Side-chain swaps in a nanobody directed at a ubiquitin-like domain

The target was a eukaryotic ubiquitin-like domain-containing protein, with the sequence MFPIFVKTLTGETLTIDVCADYDVEYIKEVIEEKLGIFVEQQRLIWAGREIFYGTICSQNIAKESTLHVIFRFRGGD

The starting binder was a 113-residue nanobody: QVQLVESGGGLVQPGRSLRLSCAASGYTVSNHALAWYRQAPGKQRELVASIRILGKTDYADSVKGRFTISRDNGKNTVYLQMNSLKPEDTAVYYCNVRNYDYWGQGTQVTVSS

Structure prediction before any mutation:
């Protein structure tokens, strides 16, 4: 496992330990556990694009990579 | 190549049980959020049950208490245990990774007298 970082628009940074073979959905599951925001409300941004699927490795997310997450709430989008 | 193969469907009487299997190759089932879906004739495909990478399960209201999703990492397989089957459960059942646009052939479940 290795750490990656996820930044929110409010400036909070989460450290998440991942395996190369995990689906990127894992990142959203961990964010839900840490912040209480449903997976369905999360937009995960990597390398300037929203990502939806694929493994940590297949997305070229390396040790200590920084991703961003945007939260989308119904009715307020 | 990534493949998901559903099996275990059949014709059963109401009140009986079936266990569906989803054998994965090219995936490690514990590394993906997996789900069972079903599609009855003339209806849209609907989510039946899901299991997250971290292990949380969710169920459609129509199957809560009757269906159980599980996985066996040693066999790289996801299961759907279907108890107390009703005619309304008749459908083709599909296994898939959440958010993926891959669909296998499915397995037919028919609940009828």
């Amino acid at each position: 496992m290795f750490p990656i970082f996820v930044k929110t628009l409010t400036g909070e940074t989460l450290t998440i330990d991942v395996c190369a073979d995990y689906d990127v959905e894992y990142i959203k599951e961990v964010i839900e556990e840490k912040l209480g925001i449903f997976v369905e409300q999360q937009r995960l941004i990597w390398a300037g694009r929203e990502i939806f699927y694929g493994t940590i490795c297949s997305q070229n997310i390396a040790k200590e990579s920084t991703l961003h997450v945007i939260f989308r709430f119904r009715g307020g989008d | 190549q990534v493949q998901l193969v559903e099996s275990g469907g059949g014709l059963v009487q109401p009140g009986r049980s079936l266990r569906l299997s989803c054998a994965a190759s090219g995936y490690t089932v514990s590394n993906h959020a997996l789900a069972w879906y079903r599609q009855a004739p003339g209806k849209q495909r609907e989510l039946v049950a899901s299991i997250r990478i971290l292990g949380k399960t969710d169920y459609a209201d129509s199957v809560k208490g009757r269906f159980t999703i599980s996985r066996d990492n040693g066999k790289n397989t996801v299961y759907l245990q279907m108890n107390s089957l009703k005619p309304e459960d008749t459908a083709v059942y599909y296994c898939n990774v959440r958010n993926y646009d891959y669909w296998g052939q499915g397995t037919q479940v028919t609940v009828s007298s």

Both chains were numbered sequentially, without an antibody numbering scheme. The target site comprised acid-rich helical surface (E25, Y26, E29, V30, E32, E33, V39) and adjoining loops (D21, Y22, D23, Y53, G54, T55). The binder met it with N31 and H32 in CDR1, R52, I53, L54 and K56 in CDR2, and N99 and Y100 in CDR3.

No binder was made or assayed, and all structures and outcomes were computed. Each round altered the parent sequence, meaning the best design up to then, and swaps were kept only where stated. All swaps refer to binder positions.

In round 1, R52K and L54I were a predicted improvement for binding, and both were kept. Like the arginine, K52 lay against target E29 and formed a salt bridge with E32. I54 retained target Y26, E33 and the backbone hydrogen bond to E29, but no longer packed against E29 or V30. Binder K56 switched its salt bridge from target E32 to E33. These contacts did not clearly explain the gain.

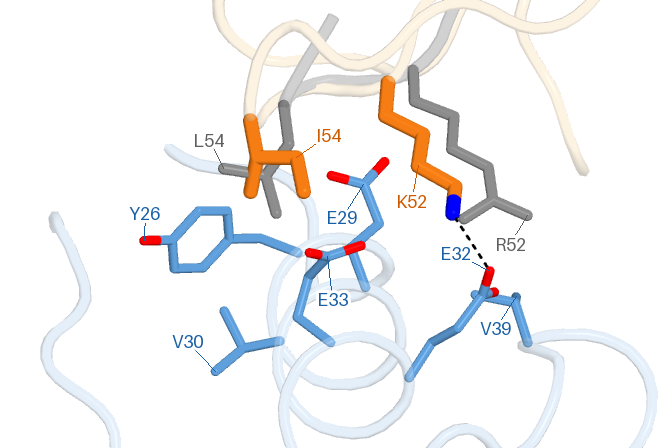
R52K and L54I near target Y26, E29, E32 and E33, with old side chains gray, new ones orange and target residues blue. Here and below, any dashes link polar atoms that lie close in one sampled model; the text goes by what most predictions agree on, which may be fewer bonds.

In round 2, N31Q and H32N were computed to lower affinity sharply. Binder N31 had rested on target D21 and Y22 and hydrogen-bonded to the backbone of D21 and D23, while H32 lay against D23. The variant could not be placed reliably, perhaps because a longer amide and a lost ring fitted this loop poorly.

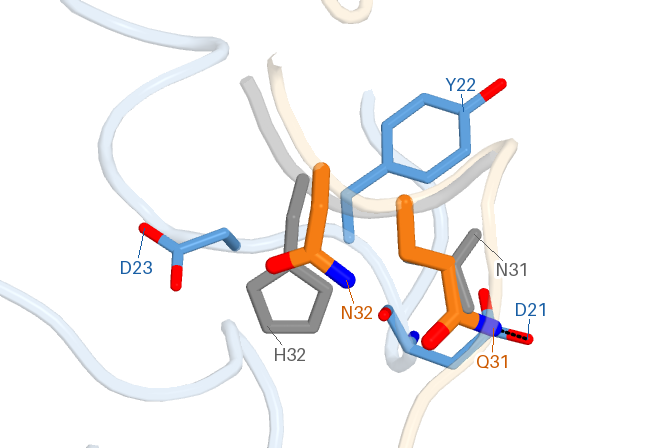
N31Q and H32N beside target D21, Y22 and D23.

In round 3, the N31V/K56G form was predicted to perform far worse than the parent sequence. Valine kept target Y22 and the backbone bond to D23 but lost D21, while glycine removed the salt bridge to E33. Either loss could have mattered on so polar a surface.

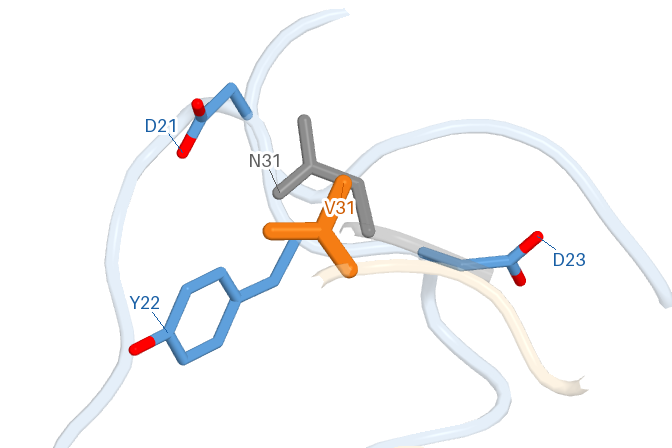
N31V beside target D21, Y22 and D23.

In round 4, I54L appeared in the model to leave the binder worse at binding. Leucine regained packing against target E29, but binder K56 moved from target E33 back to E32, and binder Y100 lost its packing on target D23 and its bond to G54. Alongside K52, isoleucine was thus preferred, possibly through its effect on other contacts.

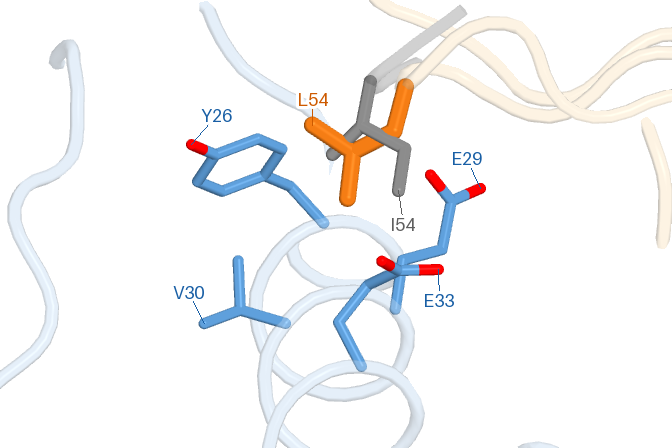
I54L among target Y26, E29, V30 and E33.

In round 5, H32F came out ahead of the parent sequence in the prediction and was carried forward. Histidine had touched only target D23, whereas phenylalanine also reached T55. The slightly larger, nonpolar ring probably covered this patch more fully.

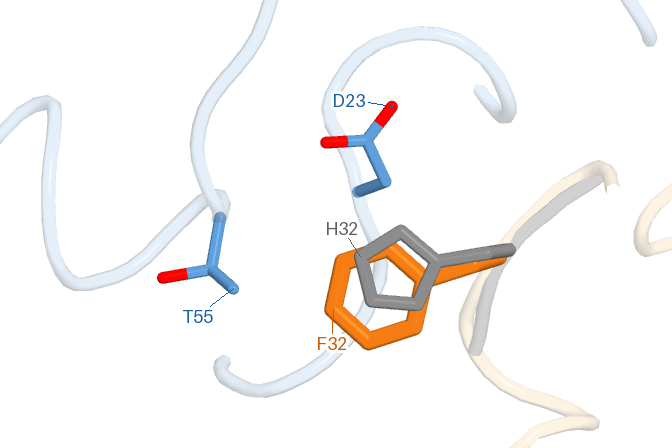
H32F beside target D23 and T55.

In round 6, A33P, I53Y, R98G and Y100S were a large predicted setback, leaving no dependable model of the complex. Binder A33 had only grazed the target, but I53 had nestled against target E25, Y26 and E29, and R98 had paired with E40. Binder Y100 had engaged target D23, Y53 and G54. With all three CDRs changed, no single cause could be assigned.

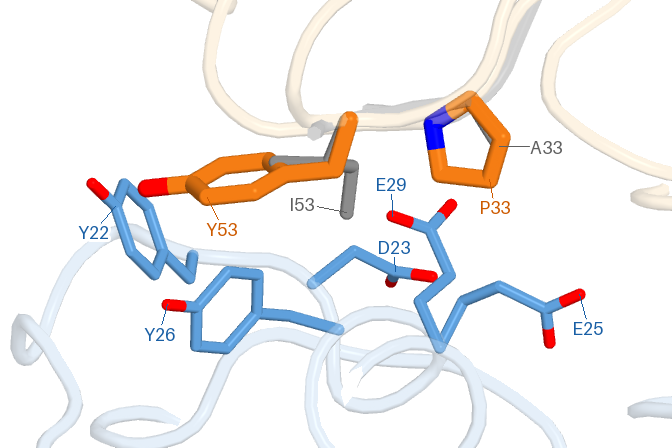
I53Y and A33P, overlaid on the parent's pose, near target E25, Y26 and E29.

In round 7, F32Y and N99D lowered affinity greatly in silico. Tyrosine stayed on target D23 but lost T55. Binder N99 had hydrogen-bonded to target E25, and aspartate put a negative charge beside that glutamate. Repulsion was a plausible cause, although the swaps were not separated.

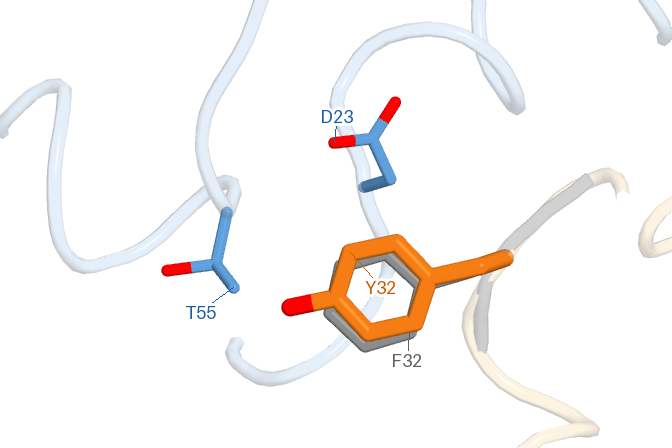
F32Y beside target D23 and T55.

In round 8, the form carrying N31D, I53L, N99A and Y100F fared far worse than the parent sequence in the model. Its position on the target was uncertain. The swaps had brought an acid near target D21 and D23, reshaped the side chain against Y26, and removed groups able to hydrogen-bond with E25 and D23.

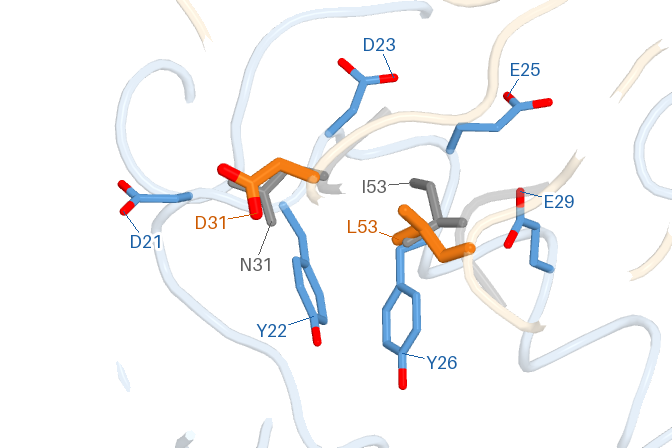
I53L and N31D, overlaid on the parent's pose, near target D21, D23, Y26 and E29.

In round 9, S30G, N31H, K52G and I54L appeared to weaken modelled binding. Binder position 30 had no lasting contact either way, H31 preserved the asparagine's contacts, and L54 traded target E33 for packing on E29 and V30. G52 lost the salt bridge to target E32, a likely cost even though binder K56 moved over to that glutamate.

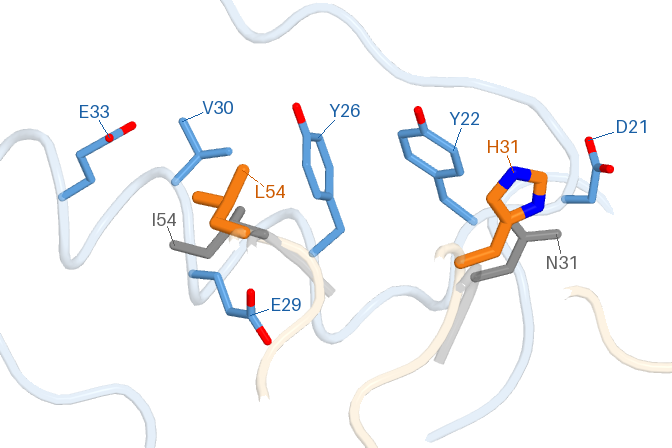
I54L and N31H near target D21, Y22, Y26, E29 and V30.

In round 10, N31K, F32T, K56L and Y100L were predicted to fall far behind the parent sequence, and no credible pose emerged. They replaced the small amide at target D21 and Y22, both rings flanking D23, and the lysine paired with E33. Any added attraction from binder K31 apparently failed to compensate.

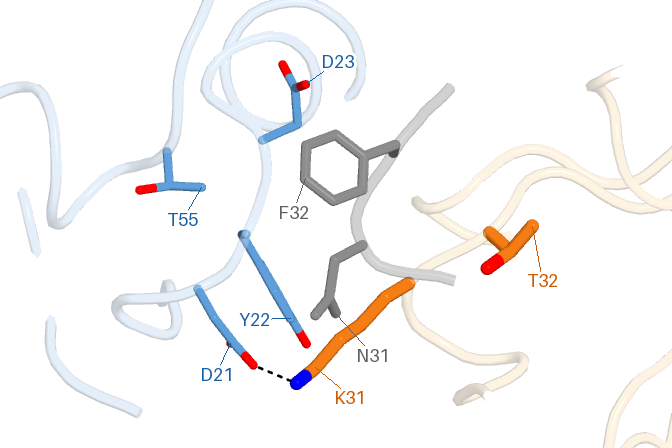
N31K and F32T near target D21, Y22, D23 and T55.

In round 11, I53K alone was a severe setback for predicted binding. The isoleucine had packed against target E25, Y26 and E29, and the lysine variant could not be docked with confidence. Despite the surrounding acids, this spot seemed to need compact hydrophobic bulk more than positive charge.

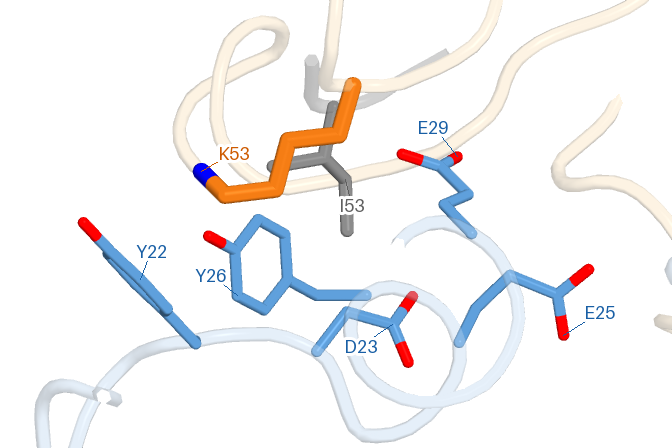
I53K near target E25, Y26 and E29.

In round 12, F32D was expected to reduce affinity steeply, and its placement was again unresolved. It removed the ring covering target D23 and T55 and introduced a carboxylate that would probably repel D23.

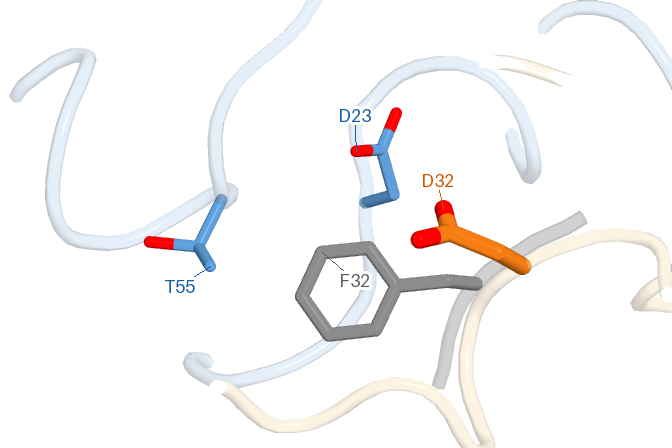
F32D beside target D23 and T55.

In round 13, the F32M/I53V/I54K/R98Q form performed far below the parent sequence in the calculation, and the binder shifted on the target. M32 only brushed target D23, V53 lost E25, and Q98 gave up the salt bridge to E40. Binder K54 paired with target E33, but binder K56 lost that same partner, so the added charge seemed to buy little.

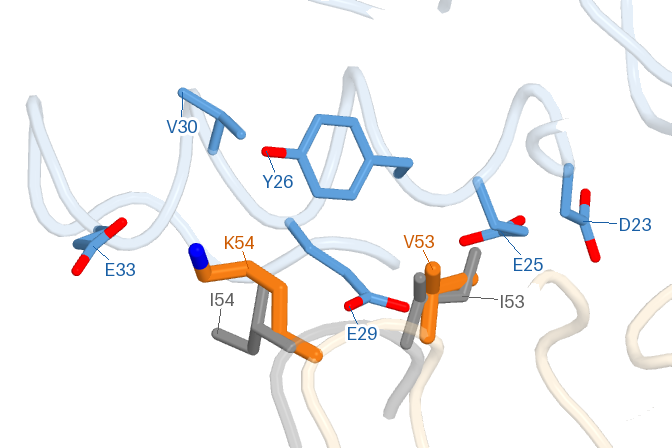
I53V and I54K near target E25, Y26, E29 and E33.

In round 14, Y100S left the binder much worse at binding in this model. Tyrosine had packed against target D23 and Y53 and hydrogen-bonded to D23 and the G54 backbone. Serine held none of these contacts, presumably because its hydroxyl lacked the reach and surface that the ring provided.

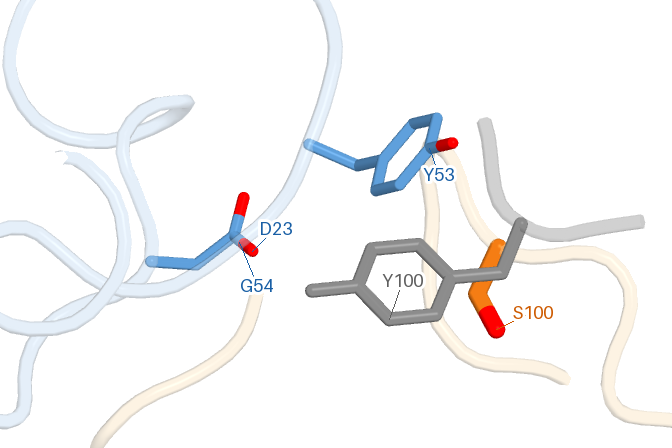
Y100S near target D23, Y53 and G54.

In round 15, F32M, I54R, R98N and Y100S came out far behind in the prediction, with no trustworthy binding geometry. Both rings at target D23 were gone, as were the isoleucine against Y26 and the arginine paired with E40. Y100S had been costly alone, so the other swaps could not be judged.

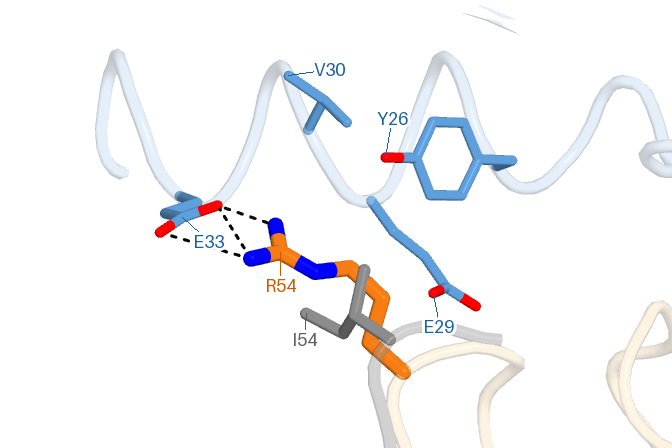
I54R near target Y26, E29, V30 and E33.

In round 16, S30G, L34N, K52R and I54L improved predicted binding, and all four entered the parent sequence. R52 maintained the salt bridge to target E32, binder K56 joined it from target E33, and L54 packed against target Y26, E29 and V30. Binder R98 lost target E40, while binder positions 30 and 34 made no lasting contact before or after. Leucine had fared worse beside K52, so its value may have depended on its neighbours, or the gain may have arisen indirectly within CDR1.

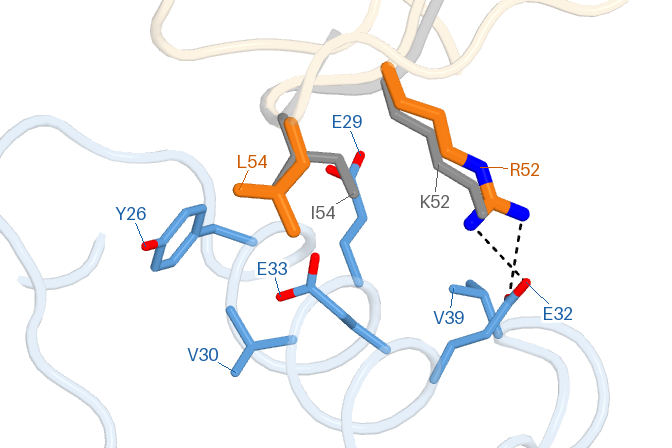
I54L and K52R near target Y26, E29, V30 and E32.

In round 17, N99S and Y100S were computed to weaken affinity markedly. Binder N99 by then only skimmed target E25 and Y53, and S99 scarcely reached D23. S100 again lost all the tyrosine's contacts, probably the main cost, and binder I53 slipped off target E25.

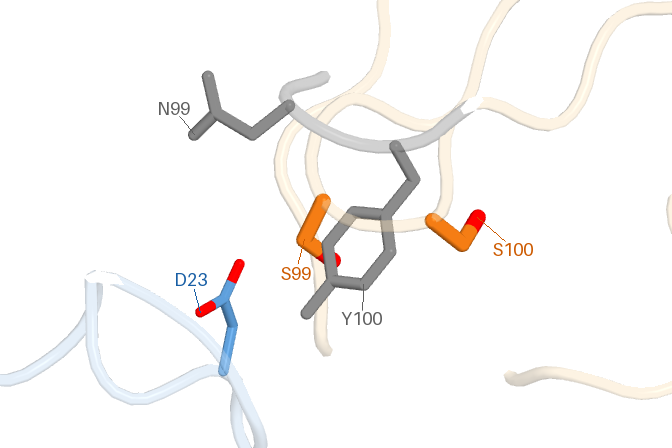
N99S and Y100S near target D23, with the earlier binder overlaid on the new pose.

In round 18, the R52L form was predicted to perform worse than the parent sequence. Leucine still packed against target E29 but could not pair with E32. Binder R98 recovered its salt bridge to target E40, which apparently did not make up the loss.

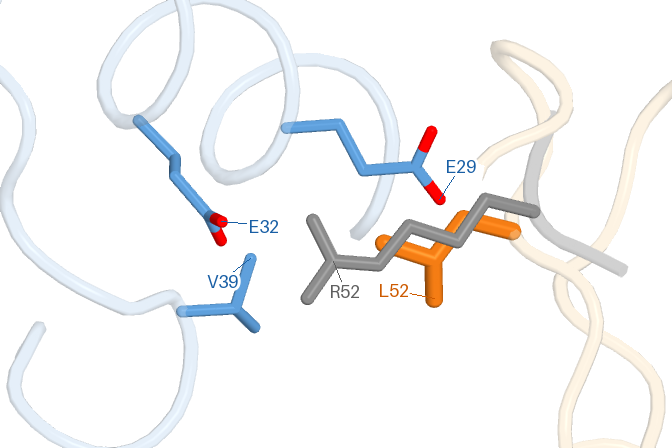
R52L near target E29, E32 and V39.

The best design was that of round 16: QVQLVESGGGLVQPGRSLRLSCAASGYTVGNFANAWYRQAPGKQRELVASIRILGKTDYADSVKGRFTISRDNGKNTVYLQMNSLKPEDTAVYYCNVRNYDYWGQGTQVTVSS

It differed from the start by S30G, H32F and L34N, was predicted to bind far better, and had a confidently modelled interface, in which binder F32 retained target D23 but no longer T55.

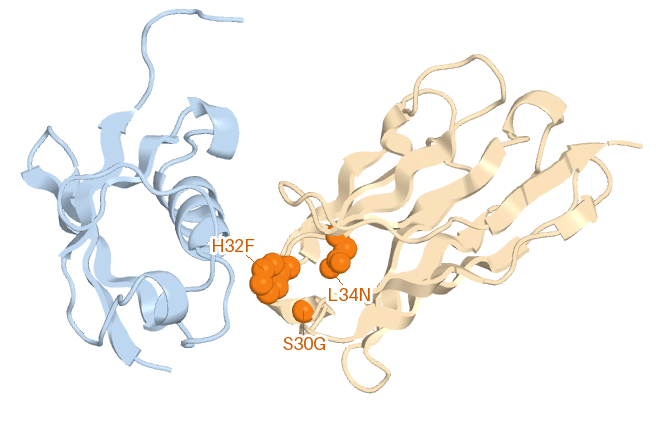
The final complex, with the target pale blue, the binder pale orange and side chains differing from the start as orange spheres.

Overall, the predictions favored two aromatic binder residues around target D23: phenylalanine at 32, and tyrosine at 100, which also reached target Y53 and G54. Binder N31 suited target D21 and Y22, although it was never swapped alone. Against the target helix, the models favored isoleucine at binder 53 and leucine or isoleucine at 54, depending on context, both with backbone hydrogen bonds to target E29. Arginine or lysine at binder 52, and probably lysine at 56, supplied the charge for target E32 and E33. The predictions argued against a small side chain at binder 100, a neutral one at 52, lysine at the packed position 53, and an acid at 32 or, less certainly, at 31 and 99.